# Antibody Fv variants against a Vibrio DUF2218 domain-containing protein

Target, the DUF2218 domain-containing protein from Vibrio (residues unprefixed): MLHAKTHVHSEHVSKYLVVLCRHFARKVHAQWDEWQGIVHFPVGTARMEVDEKRSTLSIFCEAEDDKQLAMLKQVLEQHMEMFARRETIVLIWD

Starting Fv (heavy chain H: and light chain L:, each numbered sequentially): VH: EVQLVQSGAEVKKPGSSVKVSCKASGGSFRDSTFSWVRQAPGQGLEWMGGIRPKYGRTNYAQKFQGRVTITADESTSTAYMELSSLRSEDTAVYYCARRNVFSTKDDHPSWGQGTLVTVSS VL: NFMLTQPHSVSESPGKTVTISCTRSSGDIRDGLIYWYQQRPGSAPTTVIYRYDERPSGVPDRFSGSIDSSSNSASLTISGLKTEDEADYYCQSYDLDVRGYVFGGGTKLTVL

Structure prediction before any mutation:
């Protein structure tokens, strides 16, 4: 298993958690609550955690190989851009 | 297997406080979300609030804001709900519920057995 | 915020099928995950459906969940009714606007 993580800082992180998970749940298996979520993509798994007091959304990705991990990152980058209309958010992966 | 064991029934006077405990065994306590739900006699289920122990983050229903305090103790794997300024209409069974959205085995809510709190003058 | 509306009661004969509705008053039913709980008299609730249509281990496959976007509702369907299914049933969902959970009013199922 390969891993990557990113941290997003915004006052809207609670909204981003829900809208991302809700959007993906239309096509893939997803579960979330007010602080955390998980999305099971064909290419891998994305776990999300919100800390409202630190204005942080953390996204943790798992995939079996580099190609799948790159596809997972790209899906998340594209959708984060789509939902973060009023601000510029760039995902920097560790 | 996840189990939730709640503290025993209590009889309280109006104006006092009650603190109900919910001890969890199995699974990851820190990664879980705990909810407190009450049910007055003959009534439906009512969500009071919840906690995520990892950061001690709480969320309260508006109705109970200011009277309820929800806490968690990772060292004992125990969640707590304290309700203050008790009135007779607070007579109810109080439930805790637990889930872990990251778990493949605990990703659905599990419920404690309930704690009857009777408020009488 | 929104309400979840359930019928107050439903009844059906053993061996038949019953469907319990859960209608969201505003917003989209898909905005929050749907849970269904069974509560027998004198007992704690137990989860029979989570994540719209998933069953916990040990819940019979005669319990099923569904969502209908056109009616903005969720449904719990119980086929092959048994007398032990006689209970109160509650739906639950998350309300993003108040960041809290909403229960339906509950449905008493009678198996005659």
């Amino acid at each position: 298993m390969l891993h990557a993580k990113t941290h997003v800082h915004s006052e809207h992180v609670s909204k981003y958690l829900v809208v991302l998970c809700r959007h993906f749940a239309r096509k893939v298996h997803a579960q979330w609550d007010e602080w955390q979520g998980i999305v099971h993509f064909p290419v891998g798994t994305a776990r999300m955690e919100v800390d409202e007091k630190r204005s942080t959304l953390s996204i943790f990705c798992e995939a079996e190989d580099d190609k799948q991990l790159a596809m997972l990152k790209q899906v998340l980058e594209q959708h984060m851009e789509m939902f973060a209309r009023r601000e510029t958010i760039v995902l920097i992966w560790d | 297997e996840v189990q939730l064991v709640q503290s025993g029934a209590e009889v309280k006077k109006p104006g006092s406080s009650v603190k109900v405990s919910c001890k969890a065994s199995g699974g990851s306590f820190r990664d879980s979300t705990f909810s407190w739900v009450r049910q007055a006699p003959g009534q439906g289920l009512e969500w009071m609030g919840g906690i995520r122990p990892k950061y001690g983050r709480t969320n309260y229903a508006q109705k109970f804001q200011g009277r309820v305090t929800i806490t968690a103790d990772e060292s004992t794997s125990t969640a707590y709900m304290e309700l203050s300024s008790l009135r007779s209409e607070d007579t109810a069974v109080y439930y805790c519920a637990r889930r872990n959205v990251f778990s493949t085995k605990d990703d659905h809510p599990s419920w404690g057995q309930g704690t009857l709190v009777t408020v009488s003058s | 915020n929104f309400m979840l509306t359930q019928p107050h009661s439903v009844s059906e004969s053993p061996g038949k099928t019953v469907t319990i509705s859960c209608t969201r008053s505003s917003g989209d039913i898909r905005d929050g995950l749907i849970y269904w709980y069974q509560q027998r008299p004198g007992s704690a609730p137990t989860t029979v459906i989570y994540r719209y249509d998933e069953r916990p281990s040990g819940v019979p496959d005669r319990f099923s969940g569904s969502i209908d976007s056109s009616s903005n509702s969720a449904s719990l369907t119980i086929s092959g009714l048994k007398t032990e299914d006689e209970a109160d049933y509650y739906c639950q969902s998350y309300d993003l606007d108040v960041r809290g959970y909403v229960f339906g009013g509950g449905t008493k199922l009678t198996v005659l």

All structures and binding outcomes here were computed predictions, and none was measured experimentally.

## Round 1

H:D107->Y/L:D31->N was computed to be strongly unfavorable against the starting baseline. H:D107 had hydrogen-bonded to Q31 through its backbone, and L:D31 had formed a salt bridge with helical R22. Asparagine cannot keep that charge pairing, but the variant could not be placed reliably, so the cause remained uncertain.

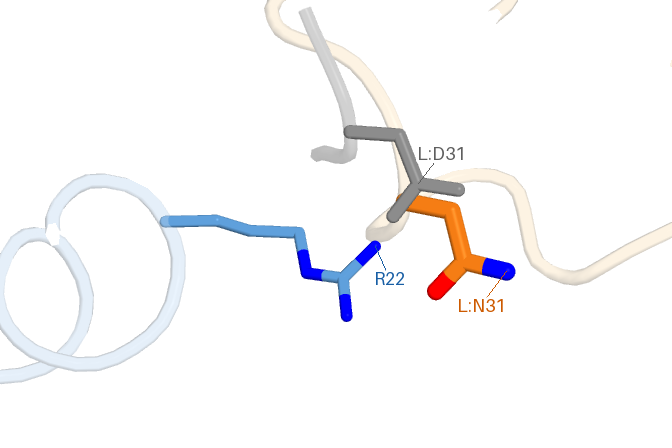
L:D31->N beside R22, with the old side chain gray, the new one orange and the target blue. Here and below, any dashes link polar atoms that lie close in one sampled model; some don't hold up in repeat predictions, and the text doesn't count them.

## Round 2

H:R52->G/H:T104->P was computed to be favorable and became the baseline. In CDR-H2, H:R52 had lain against W35, hydrogen-bonded to Q36 and paired with E49, whereas glycine only grazed W35. However, H:P53 now settled onto W35 and Q36, and H:R57 shifted from D51 and K53 to E52. Removing bulk may have let the loop sit better. H:P104, like the threonine, made no consistent contact but could have shaped CDR-H3.

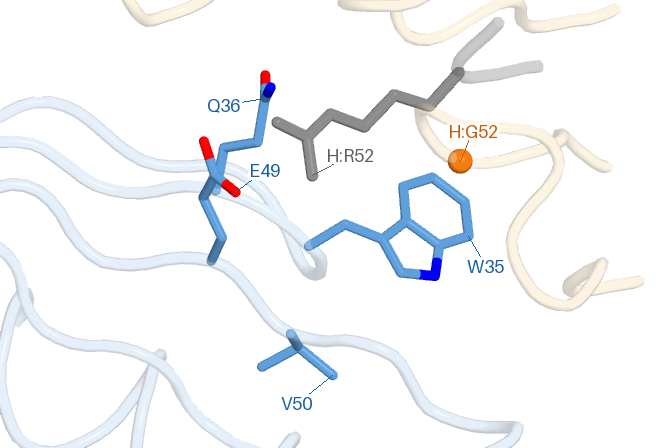
H:R52->G with W35, Q36, E49 and V50.

## Round 3

The pair H:Y55->H/H:R99->Y was computed to be strongly unfavorable. H:Y55 in CDR-H2 had only brushed K53, as H:R99 in CDR-H3 had W32 and D33. Such marginal contacts did not explain the loss, and the variant had no dependable pose.

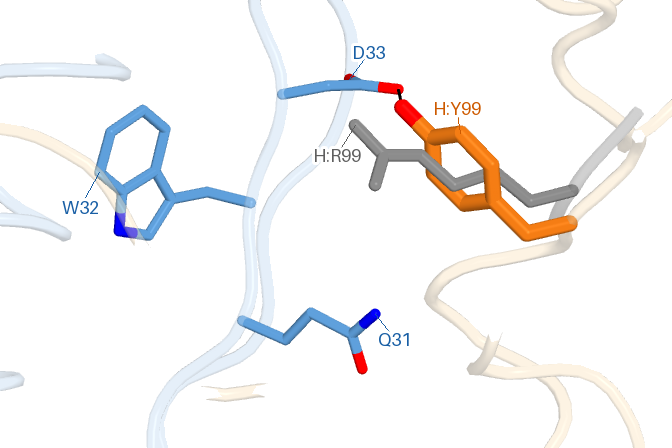
H:R99->Y near Q31, W32 and D33.

## Round 4

A strongly unfavorable outcome was computed for L:L33->F/L:L96->R. L:L33 had rested on Q31 and W32, and L:L96 in CDR-L3 on helical V18. A long, charged arginine plausibly suited that nonpolar spot poorly, though the variant's placement was too uncertain to confirm this.

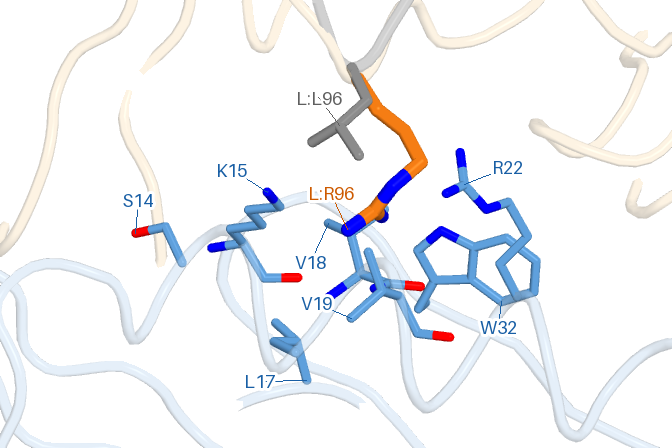
L:L96->R laid onto the earlier pose, near K15, V18, R22 and W32.

## Round 5

H:R57->K/L:Y94->H was computed to be highly unfavorable. H:R57 had formed a salt bridge with E52, while L:Y94 in CDR-L3 had contacted V18 and loop residue E34. Both replacements shortened the reach of the side chain, which may have mattered, but no trustworthy complex emerged.

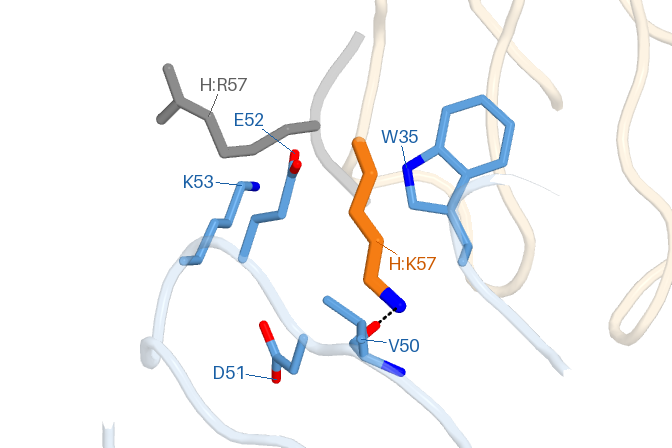
H:R57->K with W35, D51, E52 and K53.

## Round 6

Together, L:Y52->F/L:Y94->F were computed to be strongly unfavorable. Each change removed only a hydroxyl, yet the binding mode became uncertain. L:Y52 in CDR-L2 had merely skimmed W32, so L:Y94, whose hydroxyl could suit the adjacent E34, seemed the likelier cause.

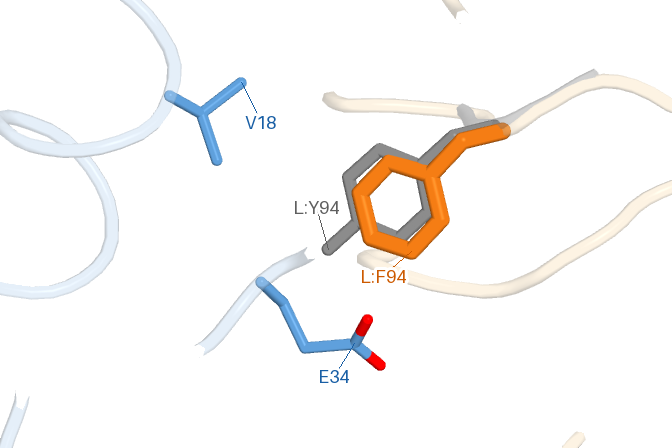
L:Y94->F laid onto the earlier pose, with V18 and E34.

## Round 7

L:Y35->G/L:R51->D was computed to be roughly neutral and was not kept. In CDR-L2, L:R51 had lain against H29 and Q31, while aspartate hardly reached A30 and Q31. Glycine gave up the faint contacts of L:Y35 with Q31 and W32, and L:L33 lost Q31. This edge of the interface appeared tolerant.

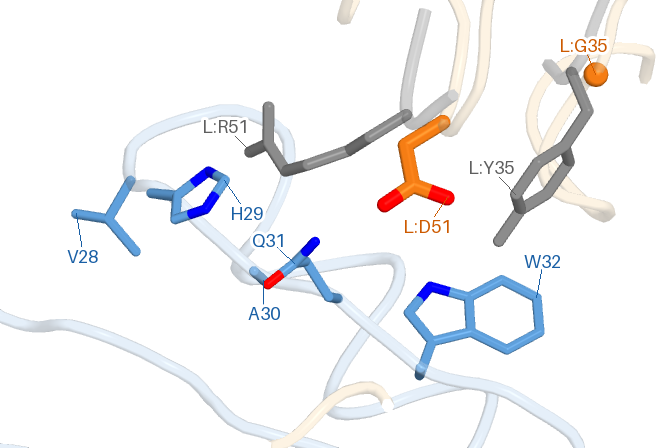
L:Y35->G/L:R51->D near H29, A30, Q31 and W32.

## Round 8

For H:K54->Y/L:R30->Q, the computed effect was strongly unfavorable. Glutamine removed a positive charge close to R26, which should ease repulsion, but tyrosine could not replace the salt bridge from H:K54 to strand residue E49. That loss was the more plausible cause, although no reliable pose was available.

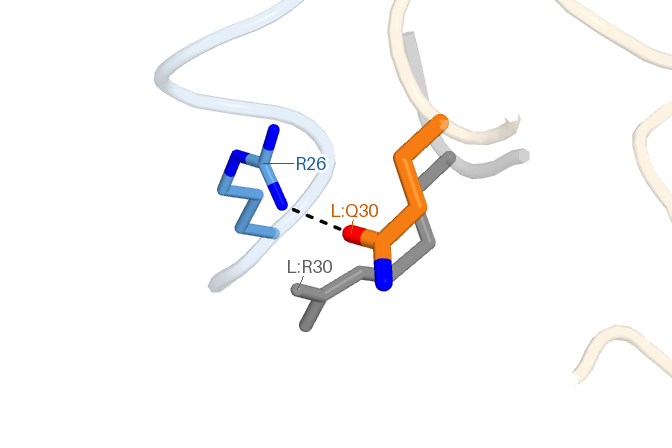
L:R30->Q beside R26.

## Round 9

H:R57->L/L:L33->F was computed to be favorable and was carried forward. H:L57 traded the E52 salt bridge for broader packing across W35, D51, E52 and K53. In CDR-L1, L:F33 kept W32 and reached A25 and A30 in place of Q31. Either change may have improved the fit, and the return of L:F33 pointed to L:R96 as the likelier problem in round 4.

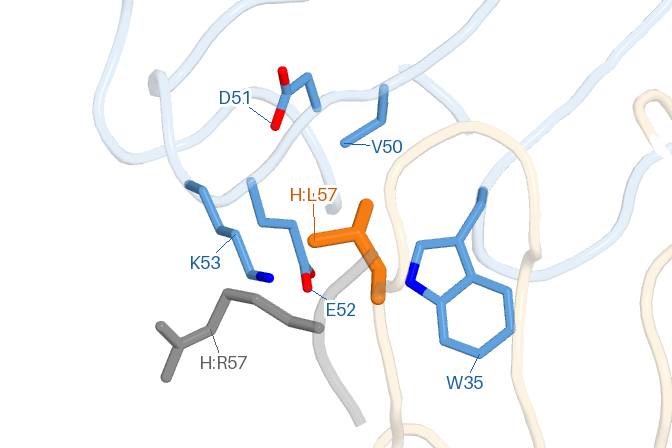
H:R57->L among W35, D51, E52 and K53.

## Round 10

H:Y55->F/H:G56->A was computed to be unfavorable. H:Y55 had leaned on D51, but phenylalanine held no lasting contact. Alanine, like glycine, only grazed K53. The lost packing or a less flexible CDR-H2 may have outweighed a new hydrogen bond from L:R51 to Q31.

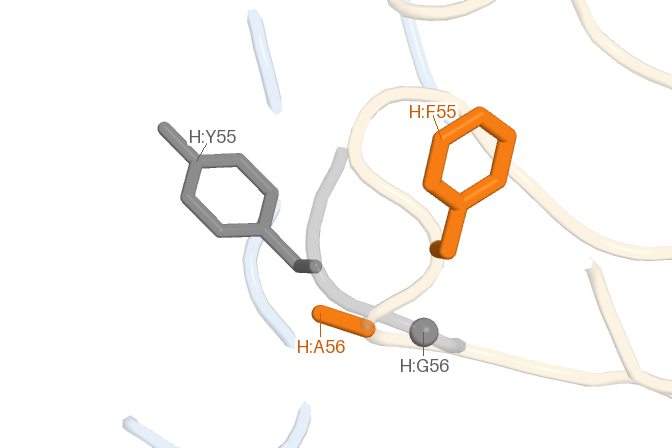
H:Y55->F/H:G56->A, with the old binder laid onto the new pose and no target residue near enough to draw.

## Round 11

An unfavorable result was computed for L:D31->P/L:L96->H. L:D31 had contacted R22 and paired with R26, and L:L96 had covered V18. The binder adopted a different pose, with both new residues touching and hydrogen-bonding to W32. These strand contacts apparently did not compensate for those lost on the helix.

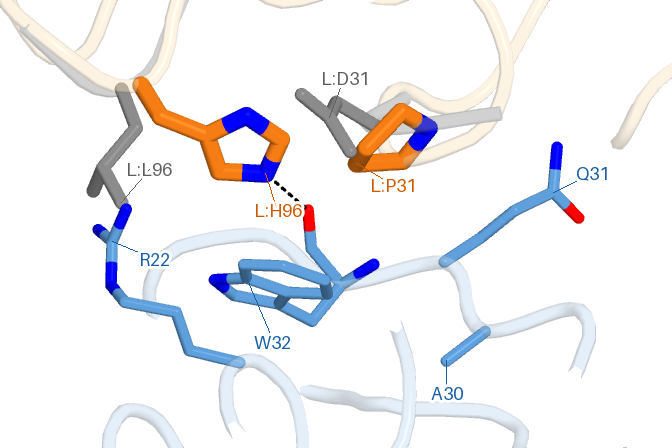
L:D31->P/L:L96->H near R22 and W32, with the old binder laid onto the new pose.

## Round 12

The single change H:L57->N was computed to be strongly favorable and set the new baseline. Asparagine retained packing against W35 and E52 and added hydrogen bonds to the backbone of V50 and E52. Its short amide probably satisfied main-chain groups that leucine could not. Elsewhere, H:D31 gained a salt bridge with R47, and H:Y55 came against E49.

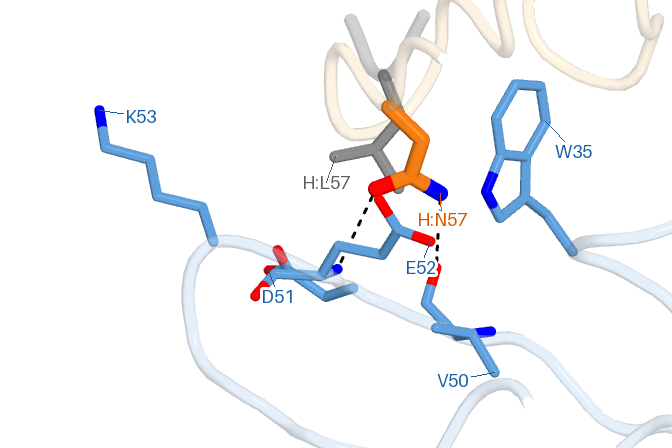
H:L57->N with W35, V50 and E52.

## Round 13

H:D107->S was computed to be about neutral, so the baseline stayed. Serine still touched Q31 but lost the backbone hydrogen bond, suggesting that neither this bond nor the charge mattered much at this CDR-H3 position.

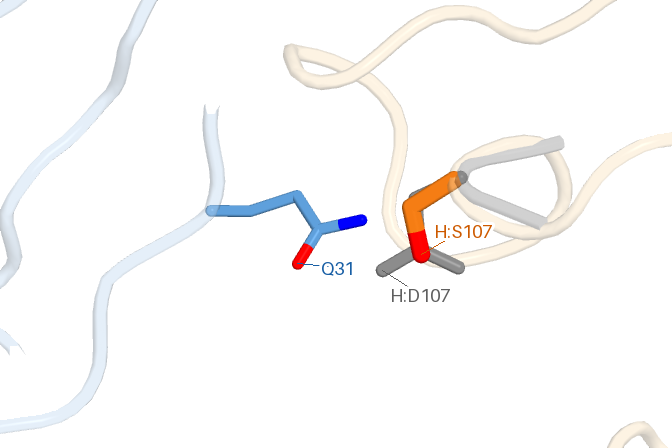
H:D107->S beside Q31.

## Round 14

H:G50->W/H:N59->L was computed to be unfavorable. Both new CDR-H2 residues pressed against E34 and W35, where the originals had met only W35. Hydrogen bonds appeared elsewhere, but the H:D31 salt bridge with R47 disappeared, as did packing of H:T33 on D33 and L:F33 on Q31. Extra bulk at the target's loop may have displaced more useful contacts.

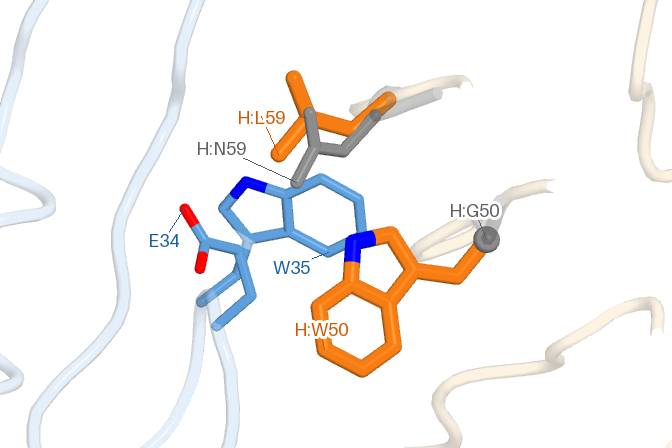
H:G50->W/H:N59->L with E34 and W35.

## Round 15

The computed effect of H:Y55->F/H:N57->D was close to neutral, and the pair was not kept. H:F55 held V50 and D51 but lost E49. H:D57 sat near the like charges of D51 and E52 and lost the V50 hydrogen bond, yet preserved the one to the E52 backbone. That bond, with new H:P53 packing and a hydrogen bond from H:N59 to E34, may have offset the losses.

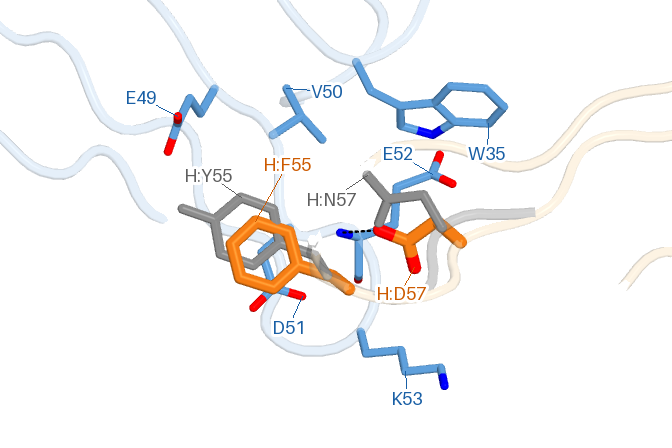
H:Y55->F/H:N57->D near W35, E49, V50, D51 and E52.

## Round 16

H:V101->Q/L:Y94->R was computed to be highly unfavorable. In CDR-H3, H:V101 had nestled among Q31, W32, D33 and Q36, and L:Y94 had lain on W32 and E34. Glutamine added hydrogen bonds to D33 and Q36, and arginine a salt bridge with E34, but both lost W32. Polar bonds seemed a poor trade for that packing, though the two changes were not separated.

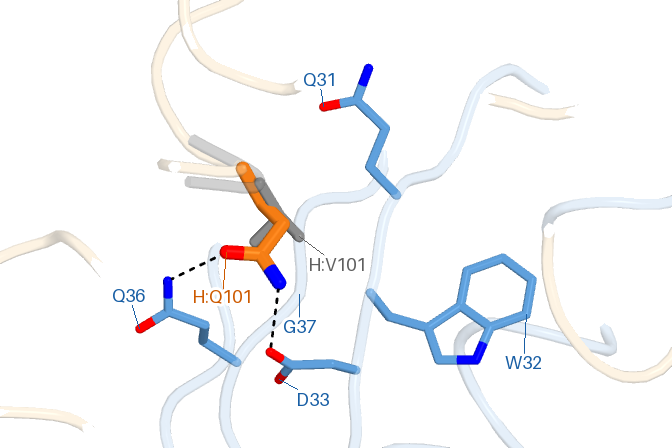
H:V101->Q among Q31, W32, D33 and Q36.

## Round 17

On its own, L:R30->S was computed to be essentially neutral and was not retained. Serine removed the like-charge contact with R26 and just brushed R22. Meanwhile, L:D31 lost its R26 salt bridge and gained a backbone hydrogen bond to R22, so the effects may have cancelled.

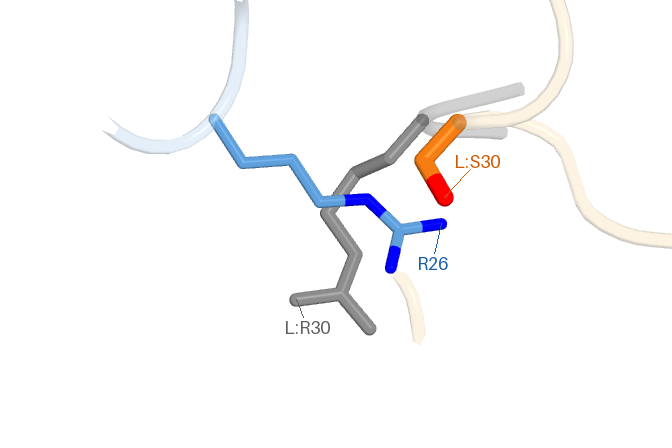
L:R30->S beside R26.

## Round 18

H:Y55->R/H:D107->E was computed to make little difference, leaving the baseline in place. Arginine turned the hydrogen bond to E49 into a salt bridge and kept D51, while glutamate reproduced the Q31 contacts. L:Y35 gained a hydrogen bond to Q31, but H:D31 lost its pairing with R47, perhaps an even exchange.

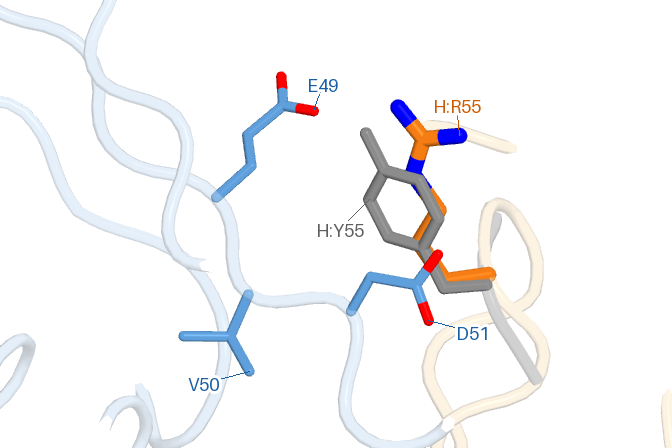
H:Y55->R with E49, V50 and D51.

## The best design and what the predictions favored

The round 12 design ranked highest and was computed to be strongly favorable relative to the start. It carried H:R52->G/H:R57->N/H:T104->P/L:L33->F.

Its sequence: VH: EVQLVQSGAEVKKPGSSVKVSCKASGGSFRDSTFSWVRQAPGQGLEWMGGIGPKYGNTNYAQKFQGRVTITADESTSTAYMELSSLRSEDTAVYYCARRNVFSPKDDHPSWGQGTLVTVSS VL: NFMLTQPHSVSESPGKTVTISCTRSSGDIRDGFIYWYQQRPGSAPTTVIYRYDERPSGVPDRFSGSIDSSSNSASLTISGLKTEDEADYYCQSYDLDVRGYVFGGGTKLTVL

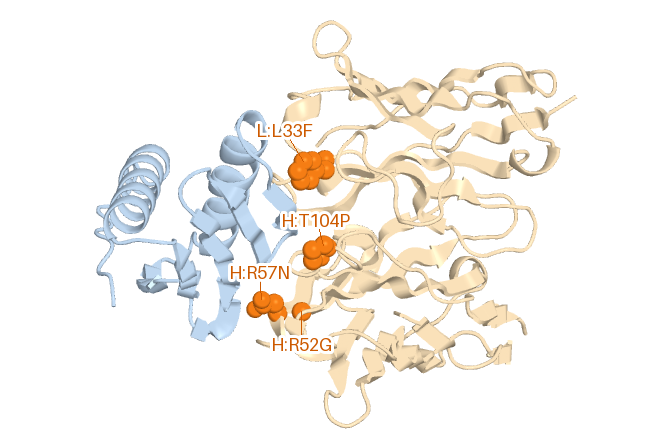
The final complex, with the target pale blue, the binder pale orange and side chains that differ from the start as orange spheres.

The clearest predicted preference was for a short polar side chain, H:N57, bonding to the target backbone at V50 and E52. Nearby, the predictions favored a small H:G52 beside W35 (tested only with H:P104) and a positive H:K54 facing E49.

Across the strands and loop, they favored nonpolar or aromatic packing, with H:V101, L:F33 and L:Y94 around W32. H:F102 covered I38 and its neighbors but was never varied. On the helix, they favored acidic L:D31 near R22 and R26, and nonpolar L:L96 on V18. These preferences were inferred from paired changes.

The predictions argued against replacing L:Y94, crowding E34 and W35, placing charge against V18, or trading W32 packing for polar bonds. L:R30, L:R51 and H:D107 each accepted some substitution, with no clear gain in predicted binding.